# Shaping a nanobody against a FAS1-like dehydratase domain

The target is a bacterial FAS1-like dehydratase domain-containing protein.

Target sequence: MPMNPAREGTWYAPVRFEVREEHVSRFARAVGDDGSFVPPTFVTAPEISAGLAQAVADAELGLDFARVVHSEQEYEWSRPVRVGDVLEVVSQVESIRTKGGHEFLTLRTEIRDADGDLVVVARSSLVVRGNT

Starting nanobody, numbered sequentially along the chain: QVQLVESGGGLVQPGGSLRLSCAASRSTISLSVVGWYRQAPGKERESVASHALVNLTFYADSVKGRFTISRDNAKNTVYLQMNSLKPEDTAVYYCTTFDLQTFEESWGQGTQVTVSS

Backbone model:
């Protein structure tokens, strides 16, 4: 089943994410990071646990995660994530495109601090094998 | 509560290959960091490889170029392809998952890999 193009533009509900030192340490260990205090890759935790998880759970979108054959991340940083940040994570189905028998999903995730200031905008681009 | 069961271990000669499998049940692992650890006798447990969905992979220096972690989300399964095996790779290998929402780890029971002539 192809993804539903009517879901393009949808914003998912905000998710609160607290950056705790213990969680940063566990993440760094799990991904083999060599010791930055908050590794830049840690931003994948709120991004995946909110936006991507919400998209996977969105039955109206029709994302078949078993057919994802490629994924890519882009980040536009305003500042680094810090231990103690309380983040508001808000994700959008930015685009759904079809090309060459594959479907392309871009999720845009805006991450703001407790004061409402932007921390980072992430884009997760997924290539989904078409129905064959 | 993900349950993990490893398989594919065994005895192999130096230079040989093995593919370890880790079947997950009770929960999907599609959005988790997945990984492999190993523990040789008398040694501390060490990370061998890990993979997050967004092209984030890690390999220990001792296995780079020889081992490949992969996953099949449709089968809820993690793999470790181990090529060019050396006696130093002898260990119990454990499959792990790391939940990005709770930051909890899950571990399998382990599978023995023995590299010996």

Every structure and every effect on binding described here comes from computation, and none from experiment.

## CDR3 and the target's helices

What happens with L100->K + F103->I in the binder's CDR3? L100 rests against target F27, A45 and I48, while F103 lies among target F17, H23, F42 and A45 and hydrogen-bonds to the backbone of R26. The variant comes out far behind the starting design in the prediction, with no reliable binding pose. A charge in a nonpolar patch and the loss of an aromatic ring could each be responsible.

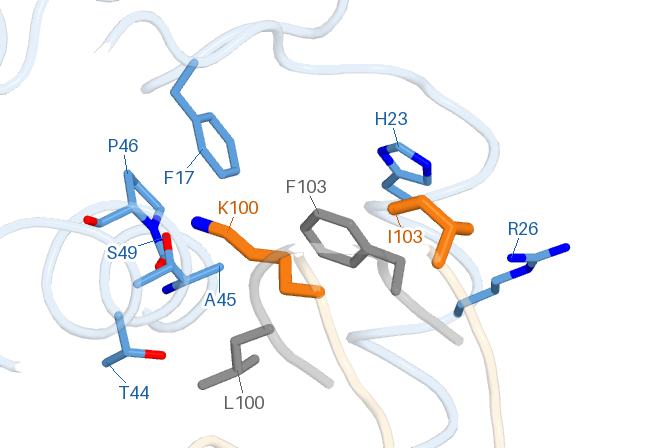
L100->K + F103->I laid onto the earlier pose near target F17, H23, R26 and A45, with old side chains gray, new ones orange and target residues blue. Here and below, any dashes link polar atoms that lie close in one sampled model; some don't hold up in repeat predictions, and the text doesn't count them.

## Around target A30 and V31

How does V33->S + S50->D fare? V33 in CDR1 touches target V31, and S50 in CDR2 hydrogen-bonds to the backbone of target A30. The prediction puts this variant far behind, and the complex has no dependable pose. Serine offers less nonpolar surface, and aspartate normally cannot donate a hydrogen bond to a backbone carbonyl, so either may be at fault.

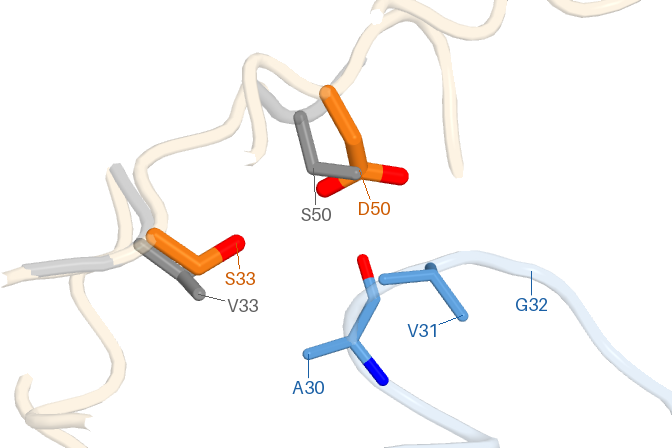
V33->S + S50->D beside target A30, V31 and G32.

And V54->F + F98->K? V54 in CDR2 meets target Q73, while F98 in CDR3 covers target R26, F27 and A30. This pair also falls far behind in the prediction, without a trustworthy pose. The new ring may crowd the interface, or lysine may be ill suited beside the target's arginine. The starting design remains the incumbent, the best so far.

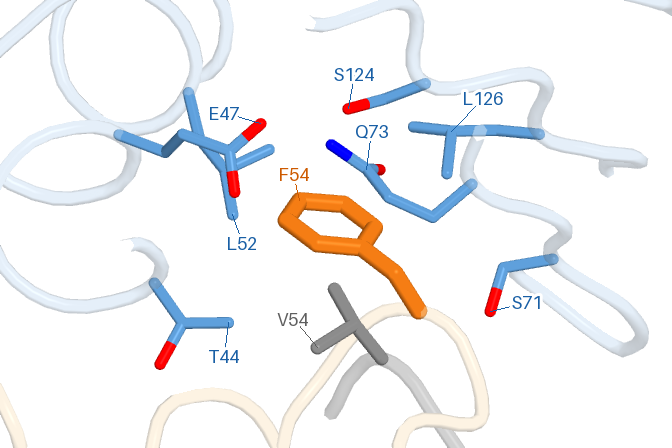
V54->F near target L52, S71 and Q73.

## The target's F65 patch and G32 loop

What does L31->Y + F58->K do? L31 in CDR1 sits against target I48, L52, A53 and F65, and F58 in CDR2 leans on target V31 and G32. The variant comes out ahead in the prediction and becomes the incumbent. Y31 keeps the contacts with I48, L52 and F65, K58 hydrogen-bonds to the G32 backbone, and binder L53 and V54 now reach target H70. An aromatic ring may suit the nonpolar patch and a hydrogen-bond donor the loop, but their shares cannot be separated here.

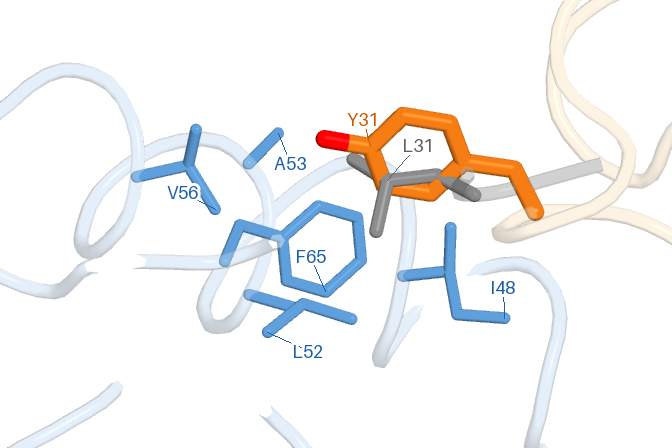
L31->Y among target I48, L52, A53, V56 and F65.

Would K58->L, which replaces the side chain bonded to target G32, change things? It leaves the variant behind the incumbent in the prediction. Leucine touches target V31 but has no donor in its side chain, which suggests that a polar link to the backbone is worth more here than nonpolar contact.

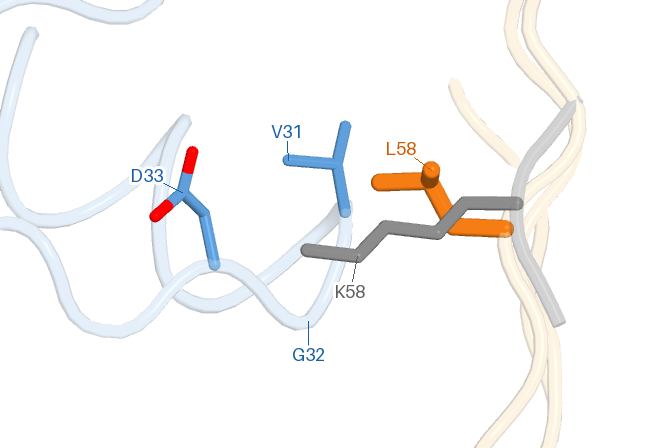
K58->L beside target V31, G32 and D33.

## The pocket at target F17 and F42

What about F103->V alone, at the binder ring surrounded by target F17, H23, F42 and A45? In the prediction it lands far behind. Valine preserves the backbone hydrogen bond to target R26, but of the ring's other partners it reaches only H23. The pocket seems to need a large side chain, which would also fit the earlier result involving isoleucine.

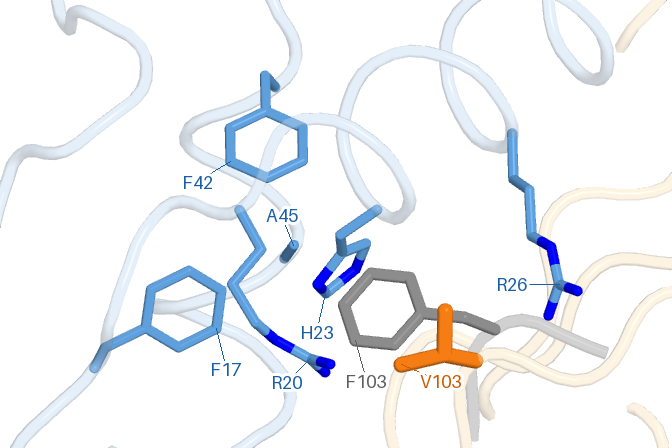
F103->V with target F17, H23, R26, F42 and A45.

## CDR1, CDR2 and the surface between them

How does the binder take Y31->F + K58->H? Y31 contacts target I48, L52 and F65, and K58 bonds to the target's G32 backbone. The variant comes out behind in the prediction. F31 keeps the same neighbors, but H58 only grazes target V31. Binder Q101 gains contact with target I48, while binder Y37 and S50 lose hydrogen bonds to the backbone of target R29 and V31, respectively. Those lost bonds may explain the setback, though it cannot be assigned to either substitution.

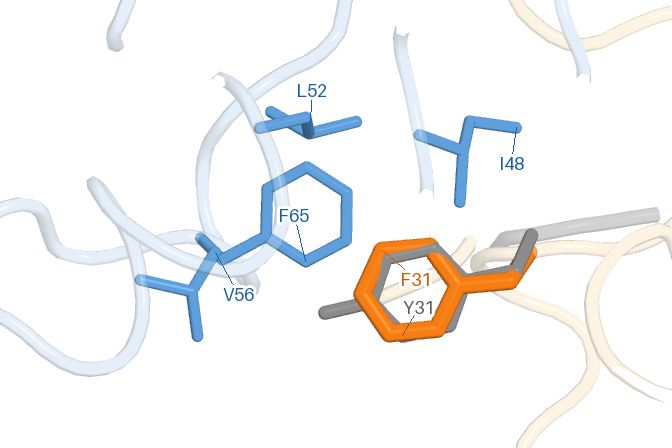
Y31->F against target I48, L52, V56 and F65.

What follows from A52->I, at a CDR2 alanine with no consistent target contact? The prediction places this variant ahead, making it the new incumbent. Isoleucine reaches target F27, V31, T41 and T44. Its branched, nonpolar side chain probably fills space that alanine leaves empty.

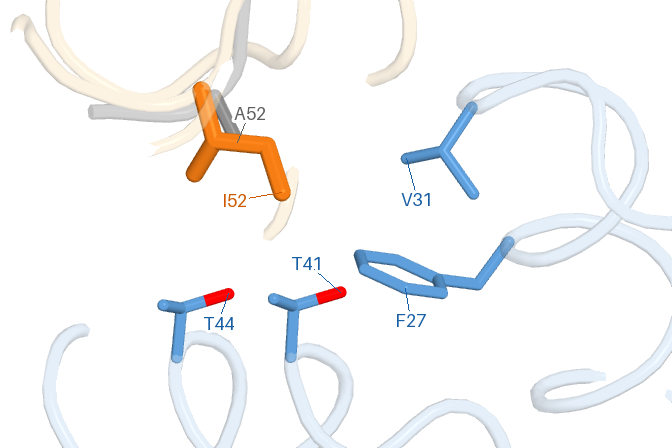
A52->I among target F27, V31, T41 and T44.

## CDR2 and the target strand from H70 to Q73

Where does L53->F + L56->I lead? In the incumbent, binder L53 touches target H70 and Q73, and binder L56 touches target T41 and Q73. The variant ends up behind in the prediction. F53 gives up H70 and reaches target I48, L52 and F65, I56 loses T41, and binder Y31 loses F65. The new ring may be competing with Y31 for the same patch, although the change at 56 could matter as well.

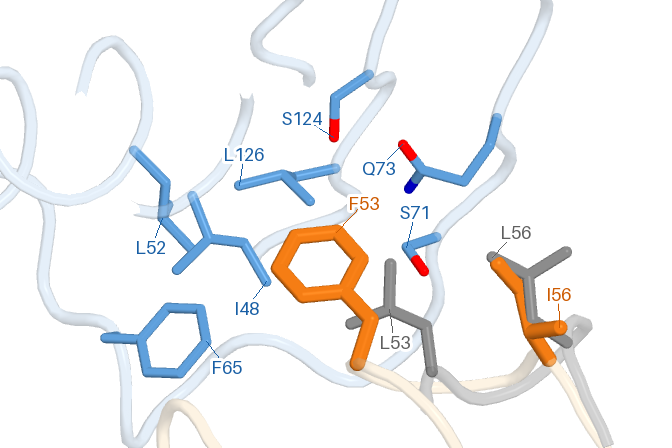
L53->F + L56->I, with the old binder laid onto the new pose, near target I48, L52, F65 and Q73.

Is L53->I + N55->S any different? Binder L53 again starts against target H70 and Q73, and binder N55 lies against target E72. This variant, too, trails the incumbent in the prediction. I53 touches target I48 instead, and S55 contacts and hydrogen-bonds to target S71, while binder L56 parts from target T41. The new bond apparently does not repay the disturbed packing. Both variants at 53 lose the T41 contact, but neither isolates a cause.

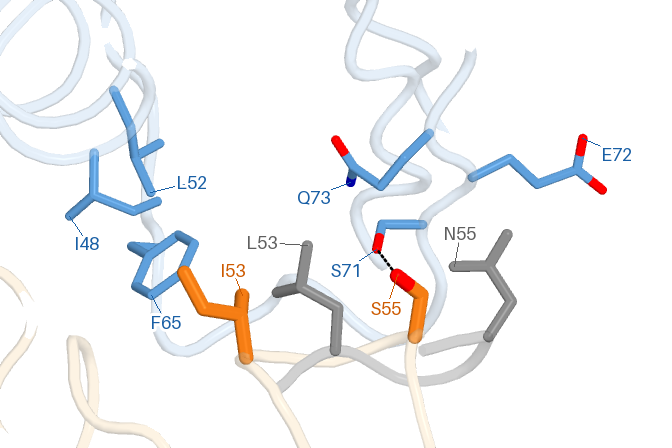
L53->I + N55->S, with the old binder laid onto the new pose, near target I48, S71, E72 and Q73.

## The target's V31 and G32 backbone

What does K58->H do by itself, replacing the lysine bonded to target G32? The variant comes out about level in the prediction, so K58 stays. Histidine now hydrogen-bonds to the backbone of target V31, and binder N55 gains contact with target Q73. Either polar side chain seems able to serve. This casts some suspicion on Y31->F in the earlier pair, although that variant lacked I52 and its histidine made no such bond.

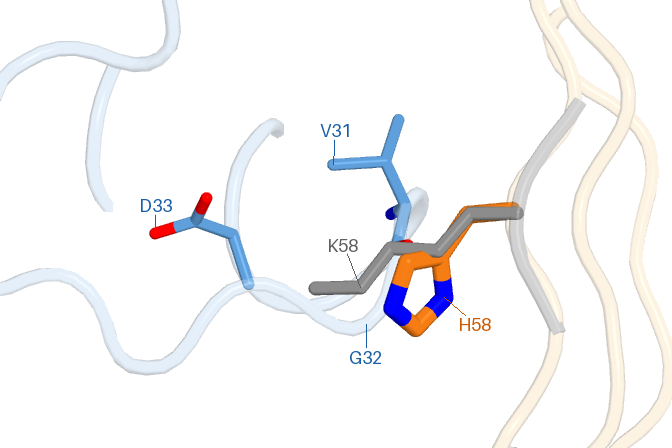
K58->H beside target V31, G32 and D33.

## CDR3 at target R26 and R29

What comes of E105->Y, where the binder's glutamate forms a salt bridge with target R29? The prediction sets it far behind. Tyrosine lies against target R29 and A30 and hydrogen-bonds to the backbone of R26 and A30. Despite these contacts, a neutral side chain appears to be a poor replacement for the charge pairing.

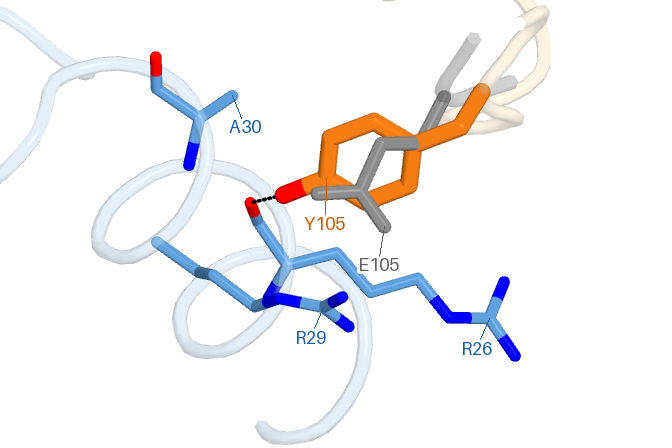
E105->Y with target R26, R29 and A30.

How about F98->R, at the binder ring that covers target R26, F27 and A30? It comes out far behind in the prediction, and no convincing pose emerges. Arginine probably brings positive charge too close to R26 while spoiling nonpolar packing, consistent with the earlier variant carrying lysine here.

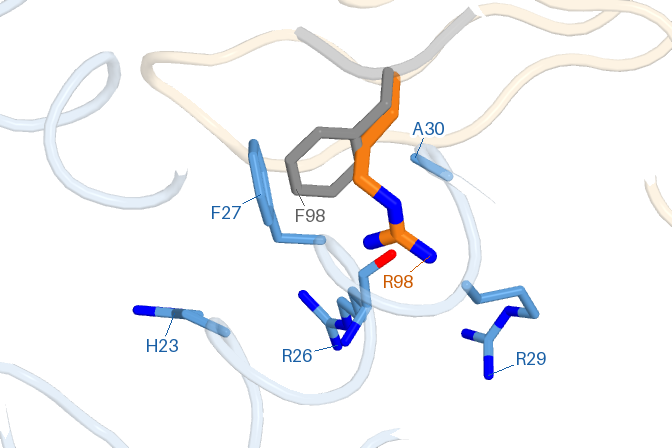
F98->R laid onto the earlier pose near target R26, F27, R29 and A30.

And if that same ring on target R26, F27 and A30 undergoes F98->L? This variant moves ahead in the prediction and takes over as the incumbent. Leucine touches the same residues, so the contacts alone do not explain the gain. The site evidently needs no aromatic ring, and a smaller nonpolar group may fit more comfortably.

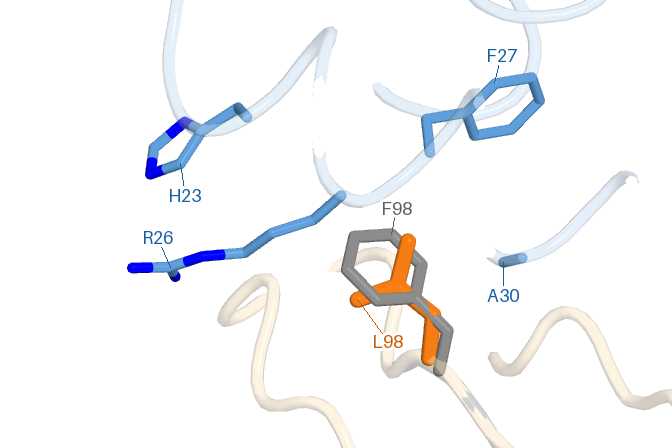
F98->L against target H23, R26, F27 and A30.

## CDR1 beside target F65

Does S30->G matter, given that the binder's serine touches target F65? The two designs come out roughly even in the prediction, and S30 is kept. Glycine only brushes F65, suggesting that the serine's contact contributes little.

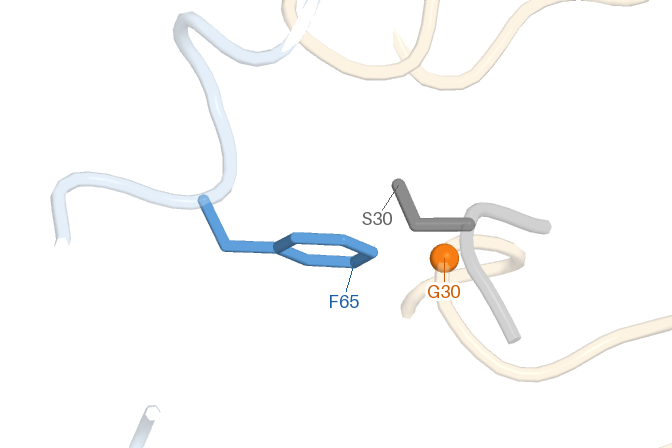
S30->G beside target F65.

## What this target wants

The best design carries L31->Y + A52->I + F58->K + F98->L. It comes out far ahead of the start in the prediction, with a confidently modelled interface.

Final sequence: QVQLVESGGGLVQPGGSLRLSCAASRSTISYSVVGWYRQAPGKERESVASHILVNLTKYADSVKGRFTISRDNAKNTVYLQMNSLKPEDTAVYYCTTLDLQTFEESWGQGTQVTVSS

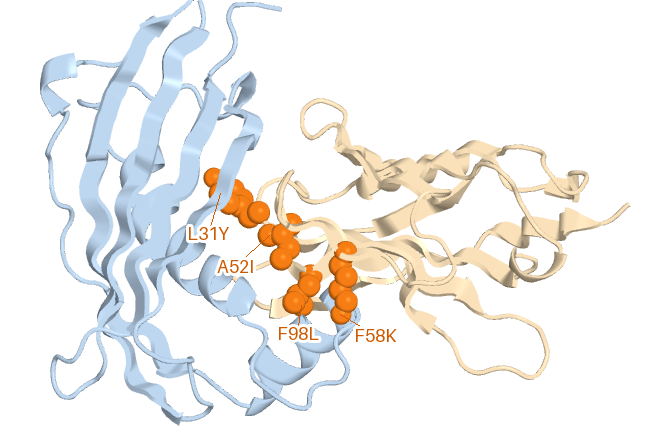
The whole final complex, with the target pale blue, the binder pale orange and side chains that differ from the start as orange spheres.

The predictions favor a nonpolar core against the target's helices: binder I52 filling the space by target F27, V31, T41 and T44, binder L98 over target R26, F27 and A30, and the large ring of binder F103 by target F17 and F42. Binder Y31 covers target I48, L52 and F65, though its benefit is never isolated. Around that core, they favor a negative charge at binder 105 facing target R29, and a donor such as lysine or histidine at binder 58 for the target backbone at V31 or G32.

They disfavor a positive charge at binder 98, a small side chain at 103, leucine at 58 and tyrosine at 105. Binder V33, S50, L53, V54, N55, L56 and L100 look safest left alone, although the evidence comes only from paired substitutions. Extra contacts are not enough in themselves, since the predictions repeatedly go against variants that gain new ones while giving up an existing salt bridge or packing contact.